How does a protein hold on to a surface where long, positively charged side chains and polar amides are mixed with exposed prolines and a few hydrophobic groups? Charges and amides give up water when they are buried and need partners in return, while the nonpolar parts need a close fit. That is the problem posed by our site on an HxlR family transcriptional regulator from Pseudomonadota.

Here is the target, which may be one domain of the protein: MEMPLRPTVLPDCTGVGDVLSRIGDKWSVQIIVVLHDSAQRFNGVKRGVPGISQQMLTRTLRNLERDGLVDRTVRASKPPQVEYVLTPLGRSLAGPVRALAAWAIEHRAAICDSRTTFDASEDENAHR

And here is the starting binder, a nanobody: QVQLVESGGGLVQAGGSLRLSCAASGRTFDINAMGWFRQAQGKEREFVATILLKKGNTYYTNSVKGRFTISRDDATNTVYLQMNSLKPEDTAIYYCAALNGPEDEGSSAPDDYDYWGQGTQVTVSS

Structure prediction before any mutation:
């Protein structure tokens, strides 16, 4: 018989924060956007998410499957093929995710300009 | 980056045998399937055989079943195609291909493969 230690791992299973962490993950967001357009093979997803490594794609797809956002289907072809598709739950998240992506695309230049101004040594010295 | 180098092609009489080899080098950690395709003069590249490297399952196009065997050396990233009972219609350039992806996935479609060798000629005389 073993005595319980300190608090359990509640954030993984119970909190809105867990879901929000998924939305904030740039790889998860981009994969959801890609899969919203159509079901994809692994390399199809990889082509649609520039810069993702194979290891990161594998891990992120596994996490999305674990969260019930993505289904992984092994087709009975010879050799077998694997497809990824959004679940109904995953599709319900795709709308909010696409809206955030569209916002980011629309405002990228303004954000980049703000960063440049912030980083510029000459402008910051105005507050001696 | 992965490089594939084929060897073992050549000229052989009908009924004979050849063994093709494909050595993979470079960043091979994520390669989970390898296979052989062939292209006869004036034809499209077609599927011959695939092996799932971690699971060991093998798959063949119908015209080569029972005559060809794809295998892997467990100690290396080398894949073989043992070709027996060769026929003139087996004459083609044979290409080795490798596929990134899940360990339970292969493909008979050339477009799904990420890396290709330069090919080795197999000529079967009648």
């Amino acid at each position: 018989m073993e005595m319980p230690l300190r608090p359990t791992v509640l954030p993984d299973c119970t909190g809105v924060g867990d879901v929000l962490s998924r939305i904030g993950d740039k790889w998860s967001v981009q994969i959801i956007v890609v899969l919203h357009d159509s079901a994809q093979r692994f390399n199809g997803v990889k082509r649609g998410v520039p810069g993702i490594s194979q290891q990161m794609l594998t891990r992120t797809l596994r996490n999305l499957e674990r969260d019930g956002l993505v289904d992984r289907t092994v087709r009975a072809s010879k050799p077998p093929q694997v497809e990824y598709v959004l679940t109904p739950l995953g599709r319900s998240l795709a709308g909010p995710v696409r809206a955030l992506a569209a916002w980011a695309i629309e405002h990228r230049a303004a954000i980049c300009d703000s960063r440049t101004t912030f980083d510029a040594s000459e402008d910051e010295n105005a507050h001696r | 980056q992965v490089q594939l180098v084929e060897s073992g092609g050549g000229l052989v009489q009908a009924g004979g045998s050849l063994r093709l080899s494909c050595a993979a080098s470079g960043r091979t950690f994520d390669i989970n399937a390898m296979g052989w395709f062939r292209q006869a003069q004036g034809k499209e590249r077609e599927f011959v055989a695939t092996i799932l490297l971690k699971k060991g399952n093998t798959y063949y196009t119908n015209s080569v079943k029972g005559r060809f065997t794809i295998s892997r050396d467990d100690a290396t990233n080398t894949v073989y195609l043992q070709m027996n009972s060769l026929k003139p219609e087996d004459t083609a350039i044979y290409y080795c291909a490798a596929l990134n992806g899940p360990e339970d996935e292969g493909s008979s479609a050339p477009d799904d493969y990420d890396y290709w060798g330069q090919g080795t000629q197999v000529t079967v005389s009648s």

We number residues sequentially along each chain, with no antibody numbering scheme. Every structure and binding outcome here is a prediction, with no measured affinity behind it.

In the starting model, the binder's CDR3 loop lies against target residues R41, F42, N43, R72 and the stretch from P80 to V82. CDR2 and the framework meet the target's loop from K78 to P80, and CDR1 reaches its helical Q54 and Q55. In each round, a script makes a mutation in the best design so far, which we call the reference.

## Round 1: Position 59

We begin in CDR2 with Y59R, and predicted binding is much weaker. The tyrosine packs against target K78, P79 and P80, whereas the arginine variant cannot be placed reliably. A flat ring suits proline surfaces, so we probably lose a good fit while bringing positive charge toward a lysine.

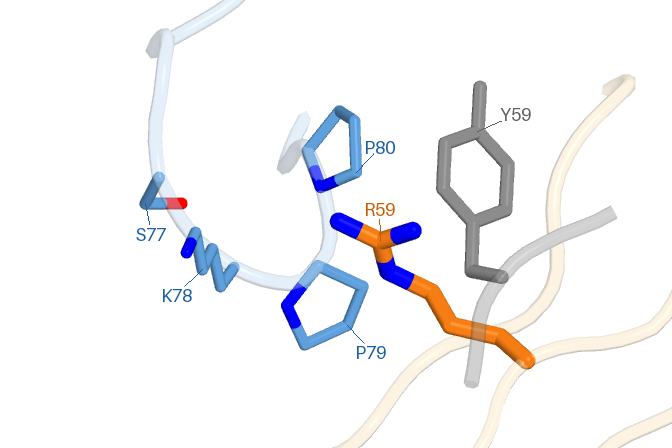
Y59R beside target S77, K78, P79 and P80, with the old side chain gray, the new one orange and target residues blue. The close-ups each come from a single predicted structure, whose polar contacts are dashed; the text follows the consensus of the predictions, so the two can differ.

## Round 2: Position 59 again

Y59I is strongly disfavored by the calculation, which again settles on no dependable arrangement. Isoleucine is uncharged, so repulsion cannot explain both results. The likelier common cause is that target K78, P79 and P80 need the breadth of the aromatic ring. We keep the tyrosine.

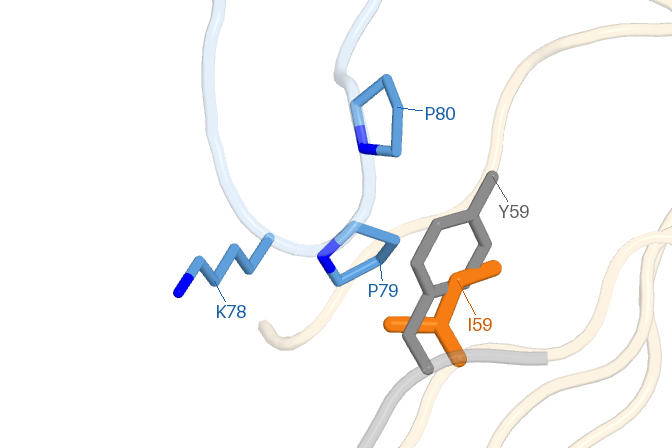
Y59I with target K78, P79 and P80.

## Round 3: Position 104

For D104G, in CDR3, the predicted effect is negative. The aspartate forms a salt bridge with target R72, which glycine cannot do. The variant's placement is uncertain, but a lost charge pair and a floppier loop are both plausible costs.

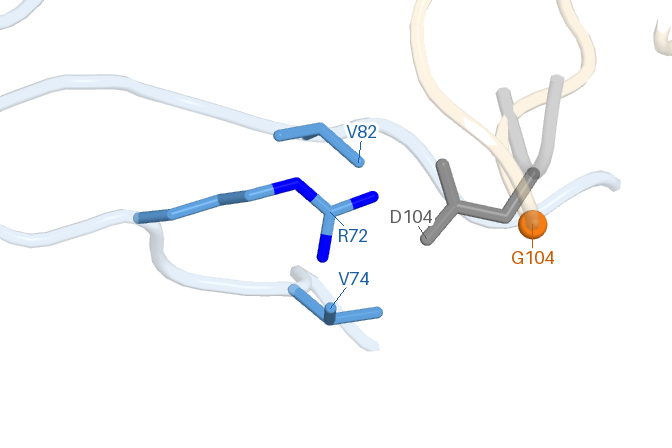
D104G near target R72, V74 and V82.

## Round 4: Position 50

Next comes T50I in CDR2, which is inferior by the score. Threonine packs against target P79, and you might expect a more hydrophobic residue to do that well. Yet no trustworthy complex emerges. Perhaps the larger side chain crowds the proline, though we have no new contacts to confirm it.

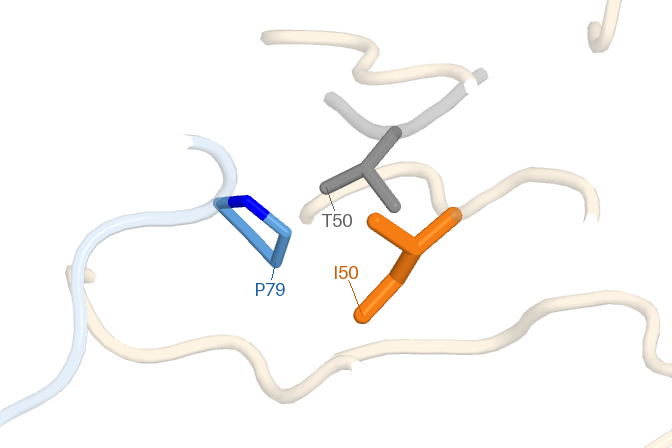
T50I next to target P79.

## Round 5: Position 102

With P102I, in CDR3, predicted binding is essentially unchanged. Proline packs on target F42 and V82; isoleucine keeps F42 and trades V82 for Q54 and T58. Around it, binder E103 takes over the salt bridge to target R72 from D104. Binder N100 leaves target Q54 for a backbone hydrogen bond to N43, and binder L52 meets target P80. These exchanges seem to cancel, and the proline stays.

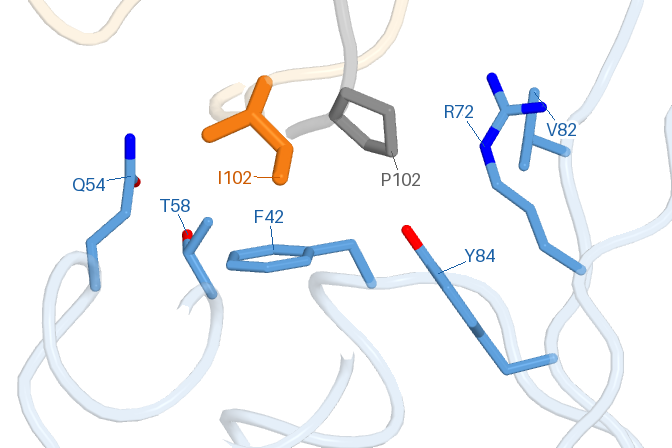
P102I among target F42, Q54, T58, R72, V82 and Y84.

## Round 6: Position 30

The calculation disfavors D30S in CDR1. The aspartate packs against target Q54 and hydrogen-bonds to it through the backbone. Serine has the same backbone, yet its variant has no well-defined binding geometry. The aspartate's size or charge may therefore help to seat this loop.

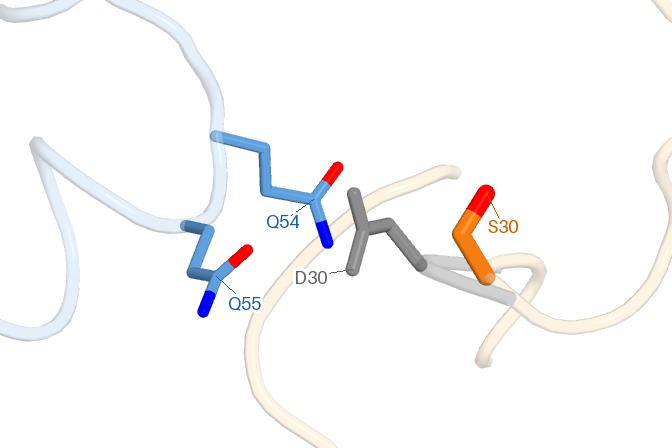
D30S alongside target Q54 and Q55.

## Round 7: Position 104 again

D104W has a large negative predicted effect, and the model offers no credible docking. Like glycine, tryptophan cannot form the salt bridge with target R72. That shared loss suggests the acid matters, and the bulky ring may add crowding, which would explain the steeper fall.

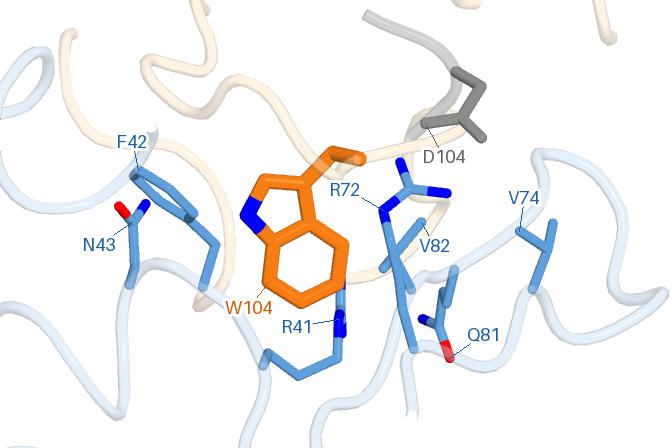
D104W, laid onto the earlier design's pose, with target R41, F42, N43, R72, V74, Q81 and V82.

## Round 8: Position 107

When we make S107Y in CDR3, predicted binding is weaker. The serine only grazes target R41, P79 and Q81, and we cannot say with confidence where the tyrosine variant sits. The contacts leave this unexplained, although a lightly touching residue need not have room to grow.

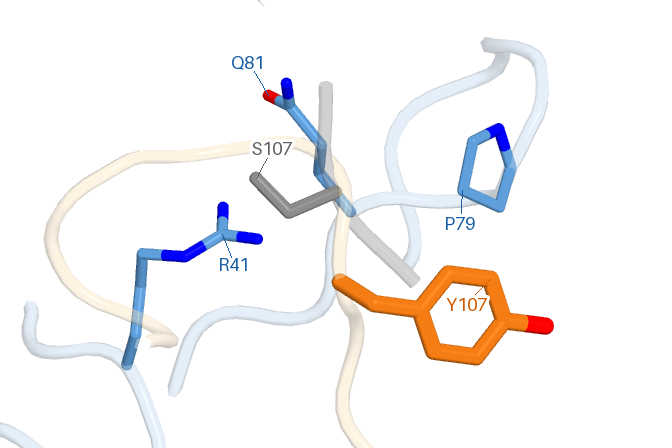
S107Y near target R41, P79 and Q81.

## Round 9: Position 105

E105Y, also in CDR3, scores as inferior to the reference. The glutamate forms a salt bridge with target R41, packs on Q81 and V82, and hydrogen-bonds to the V82 backbone. Tyrosine offers only packing, on F42 and V82. Binder D114 gains a salt bridge to target K46, but binder G106 loses its backbone hydrogen bond to target P80, and binder D30 its packing on target Q54. The ring apparently cannot repay the lost polar contacts.

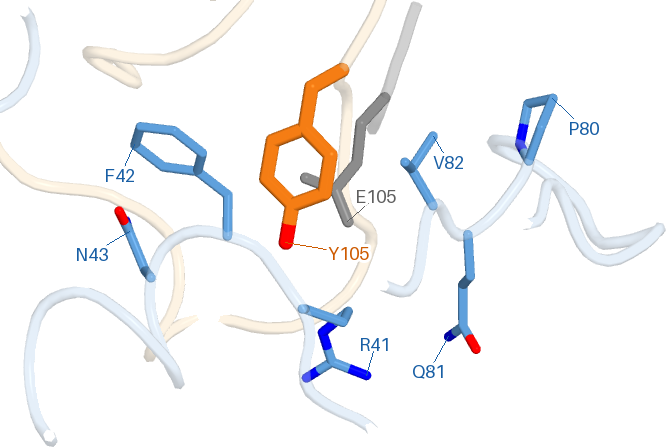
E105Y among target R41, F42, N43, P80, Q81 and V82.

## Round 10: Position 109

Further along CDR3, A109Y is favored by the calculation. Alanine makes no lasting contact, while tyrosine packs on target R41 and Q81 and hydrogen-bonds to Q81. A ring with a polar tip is a good match for these flat, polar side chains.

The surroundings adjust as well. Binder E105 gains a salt bridge to target R72 while giving up its Q81 packing and its bond to the V82 backbone. Binder D30 exchanges packing on target Q54 for a hydrogen bond to Q55, and the backbone of binder N100 bonds to target K46. The gain may be spread across these changes. This design becomes the reference.

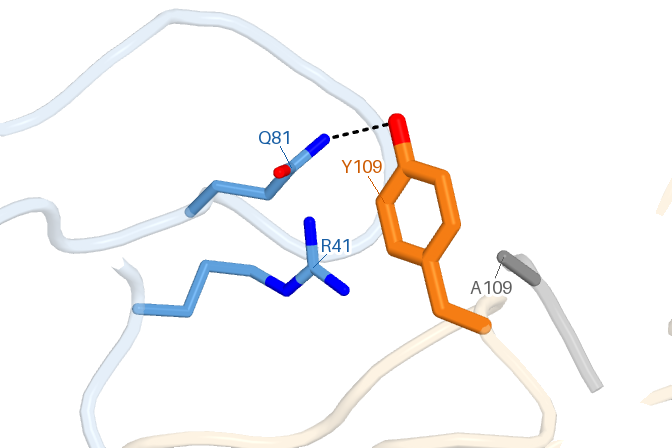
A109Y with target R41 and Q81.

## Round 11: Position 109 again

Predicted binding is weaker with Y109D. An acid near target R41 sounds reasonable, but the aspartate holds no steady contact, so the ring's packing and its hydrogen bond to Q81 disappear. Binder E105 shifts from target R72 back to R41 and Q81, and binder N100 and D111 lose backbone bonds to target K46 and R47. Alanine and aspartate both fall short, which suggests that reach and a broad face are what count. Y109 stays.

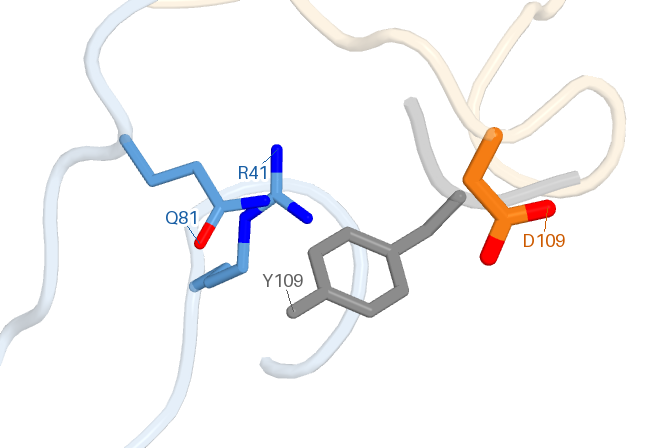
Y109D with target R41 and Q81.

## Round 12: Position 108

S108R, in CDR3, leaves the score about level. Serine merely brushes target K78 and P79, whereas arginine hydrogen-bonds to the K78 backbone. Binder K65 is no longer close to the like charge of target K78, and binder P102 gains packing on target V82. However, binder D30 swaps target Q55 for Q54, and binder N100 loses its bond to target K46. With no net benefit, we keep the serine.

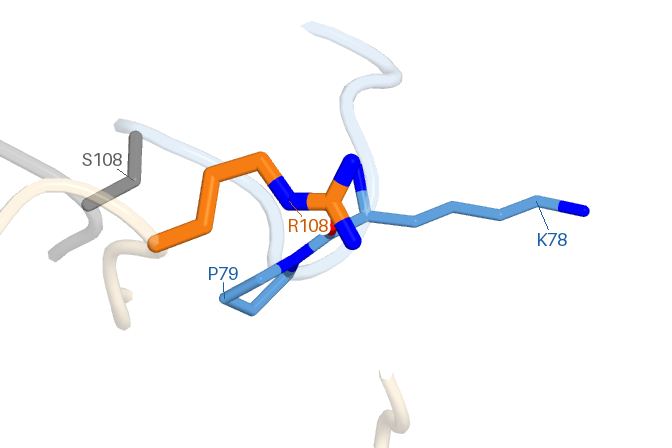
S108R beside target K78 and P79.

## Round 13: Position 100

The predicted effect of N100S, in CDR3, is negative. Both residues pack on target Q54, but the backbone hydrogen bond moves from target K46 to N43. Farther away, binder E105 loses its salt bridge to target R72, and binder Y109 and D30 lose hydrogen bonds to target Q81 and Q55, though D30 regains packing on Q54. I infer that asparagine helps position the whole loop.

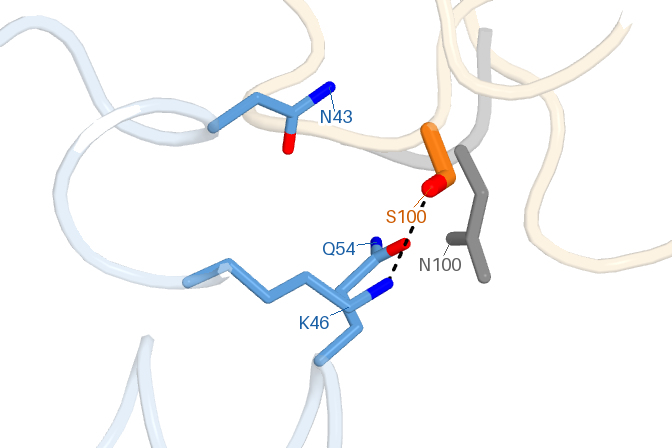
N100S with target N43, K46 and Q54.

## Round 14: Position 106

G106A makes predicted binding stronger. This CDR3 glycine only skims target P79 and P80, and alanine now packs on P79, with no notable change elsewhere. The methyl group probably fills a small gap against the proline ring, and it may also stiffen the loop. We carry A106 forward with Y109.

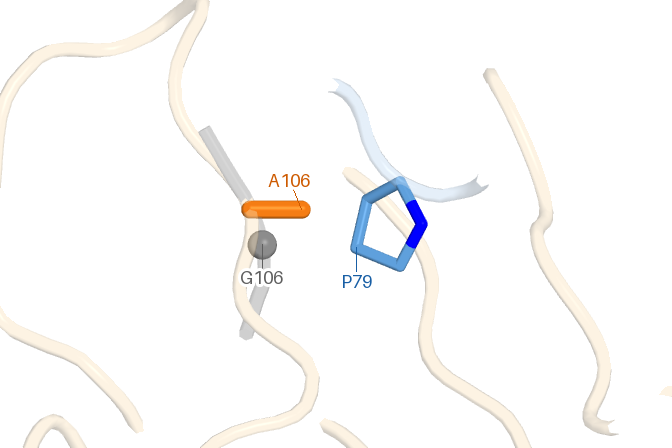
G106A next to target P79.

## Round 15: Position 31

Back in CDR1, the calculation is indifferent to I31T. Neither isoleucine nor threonine keeps in contact with the target, so changing polarity here plausibly matters little. Binder N100 loses its packing on target Q54 at no evident cost. The reference keeps its isoleucine.

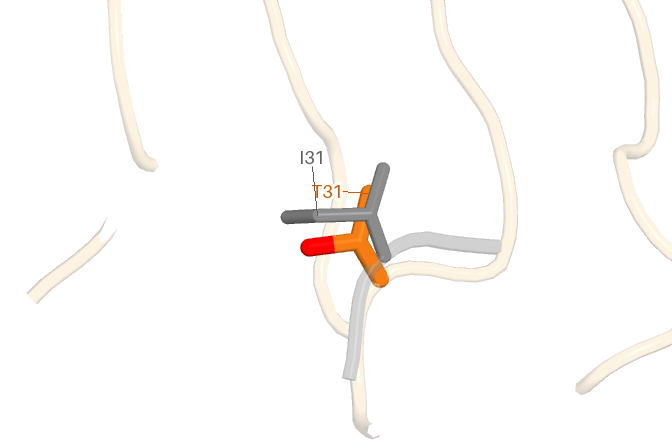
I31T, with no target residue close enough to be drawn.

## Round 16: Position 101

G101A, in CDR3, is superior by the score. Glycine already makes a backbone hydrogen bond to target Q54. Alanine preserves that bond and adds packing on target F42, so we seem to gain nonpolar contact without paying for it in polar contact. A101 joins the reference.

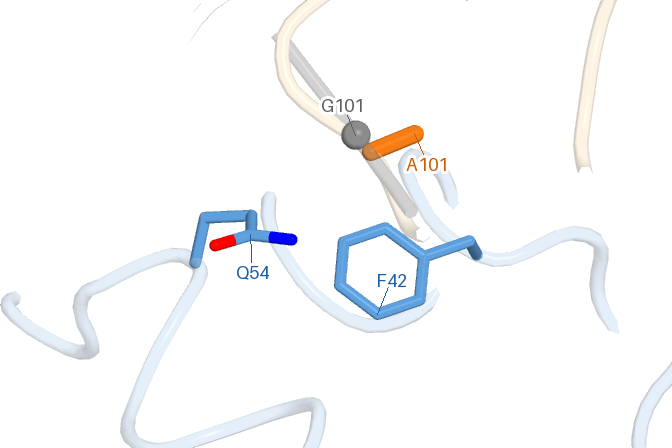
G101A with target F42 and Q54.

## Round 17: Position 108 again

We retry S108R on the updated reference, and predicted binding stays about the same. Serine lightly touches target P79, and arginine again bonds to the K78 backbone, while binder T50 gains packing on target P79. Perhaps immobilizing a long, charged side chain costs as much as its hydrogen bond earns. The serine remains.

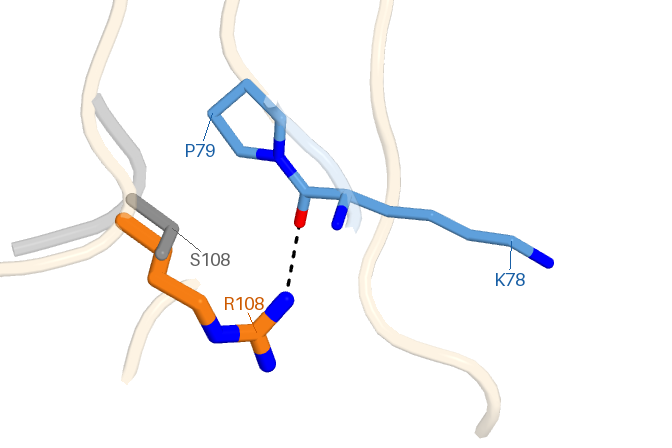
S108R in the updated reference, beside target K78 and P79.

## What this target wants

The best design overall carries A109Y, G106A and G101A: QVQLVESGGGLVQAGGSLRLSCAASGRTFDINAMGWFRQAQGKEREFVATILLKKGNTYYTNSVKGRFTISRDDATNTVYLQMNSLKPEDTAIYYCAALNAPEDEASSYPDDYDYWGQGTQVTVSS

Its predicted binding is much stronger than that of the starting nanobody, although confidence in the modelled interface is only moderate.

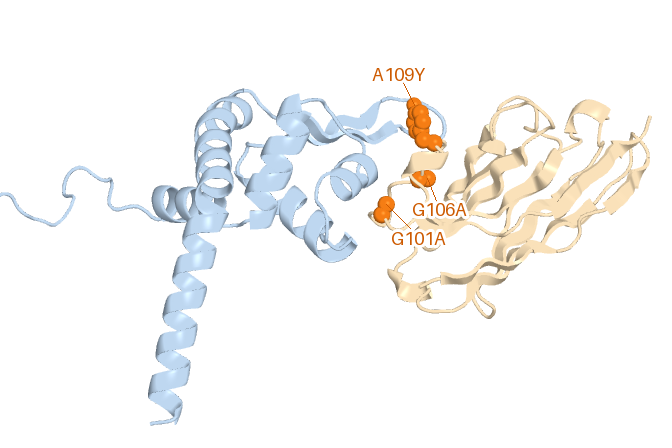
The whole final complex, with the target pale blue, the binder pale orange and the side chains that differ from the start as orange spheres.

So what do the predictions favor? First, they favor acids facing the target's positive charges. In the final model, binder D104 and E105 pair with target R72, binder D112 with target R41, and binder D114 with target K46, though the last two pairings were never probed by mutation. Binder D30 and N100, by the target's Q55 and Q54, both do better than serine.

Second, they favor tyrosine where there is a broad surface to cover: binder Y59 on target K78, P79 and P80, and binder Y109 on target R41 and Q81. Third, they favor small nonpolar additions at close range, with binder A101 on target F42 and binder A106 on target P79. Beside F42, binder position 102 accepts either proline or isoleucine.

The predictions argue against trading the acids at binder positions 104 and 105 for rings, giving up either tyrosine, or adding bulk at positions 50 and 107. An extra hydrogen bond from position 108 brings no clear return. On this surface, the calculation favors keeping the charge pairs and filling the gaps around them with side chains sized to fit.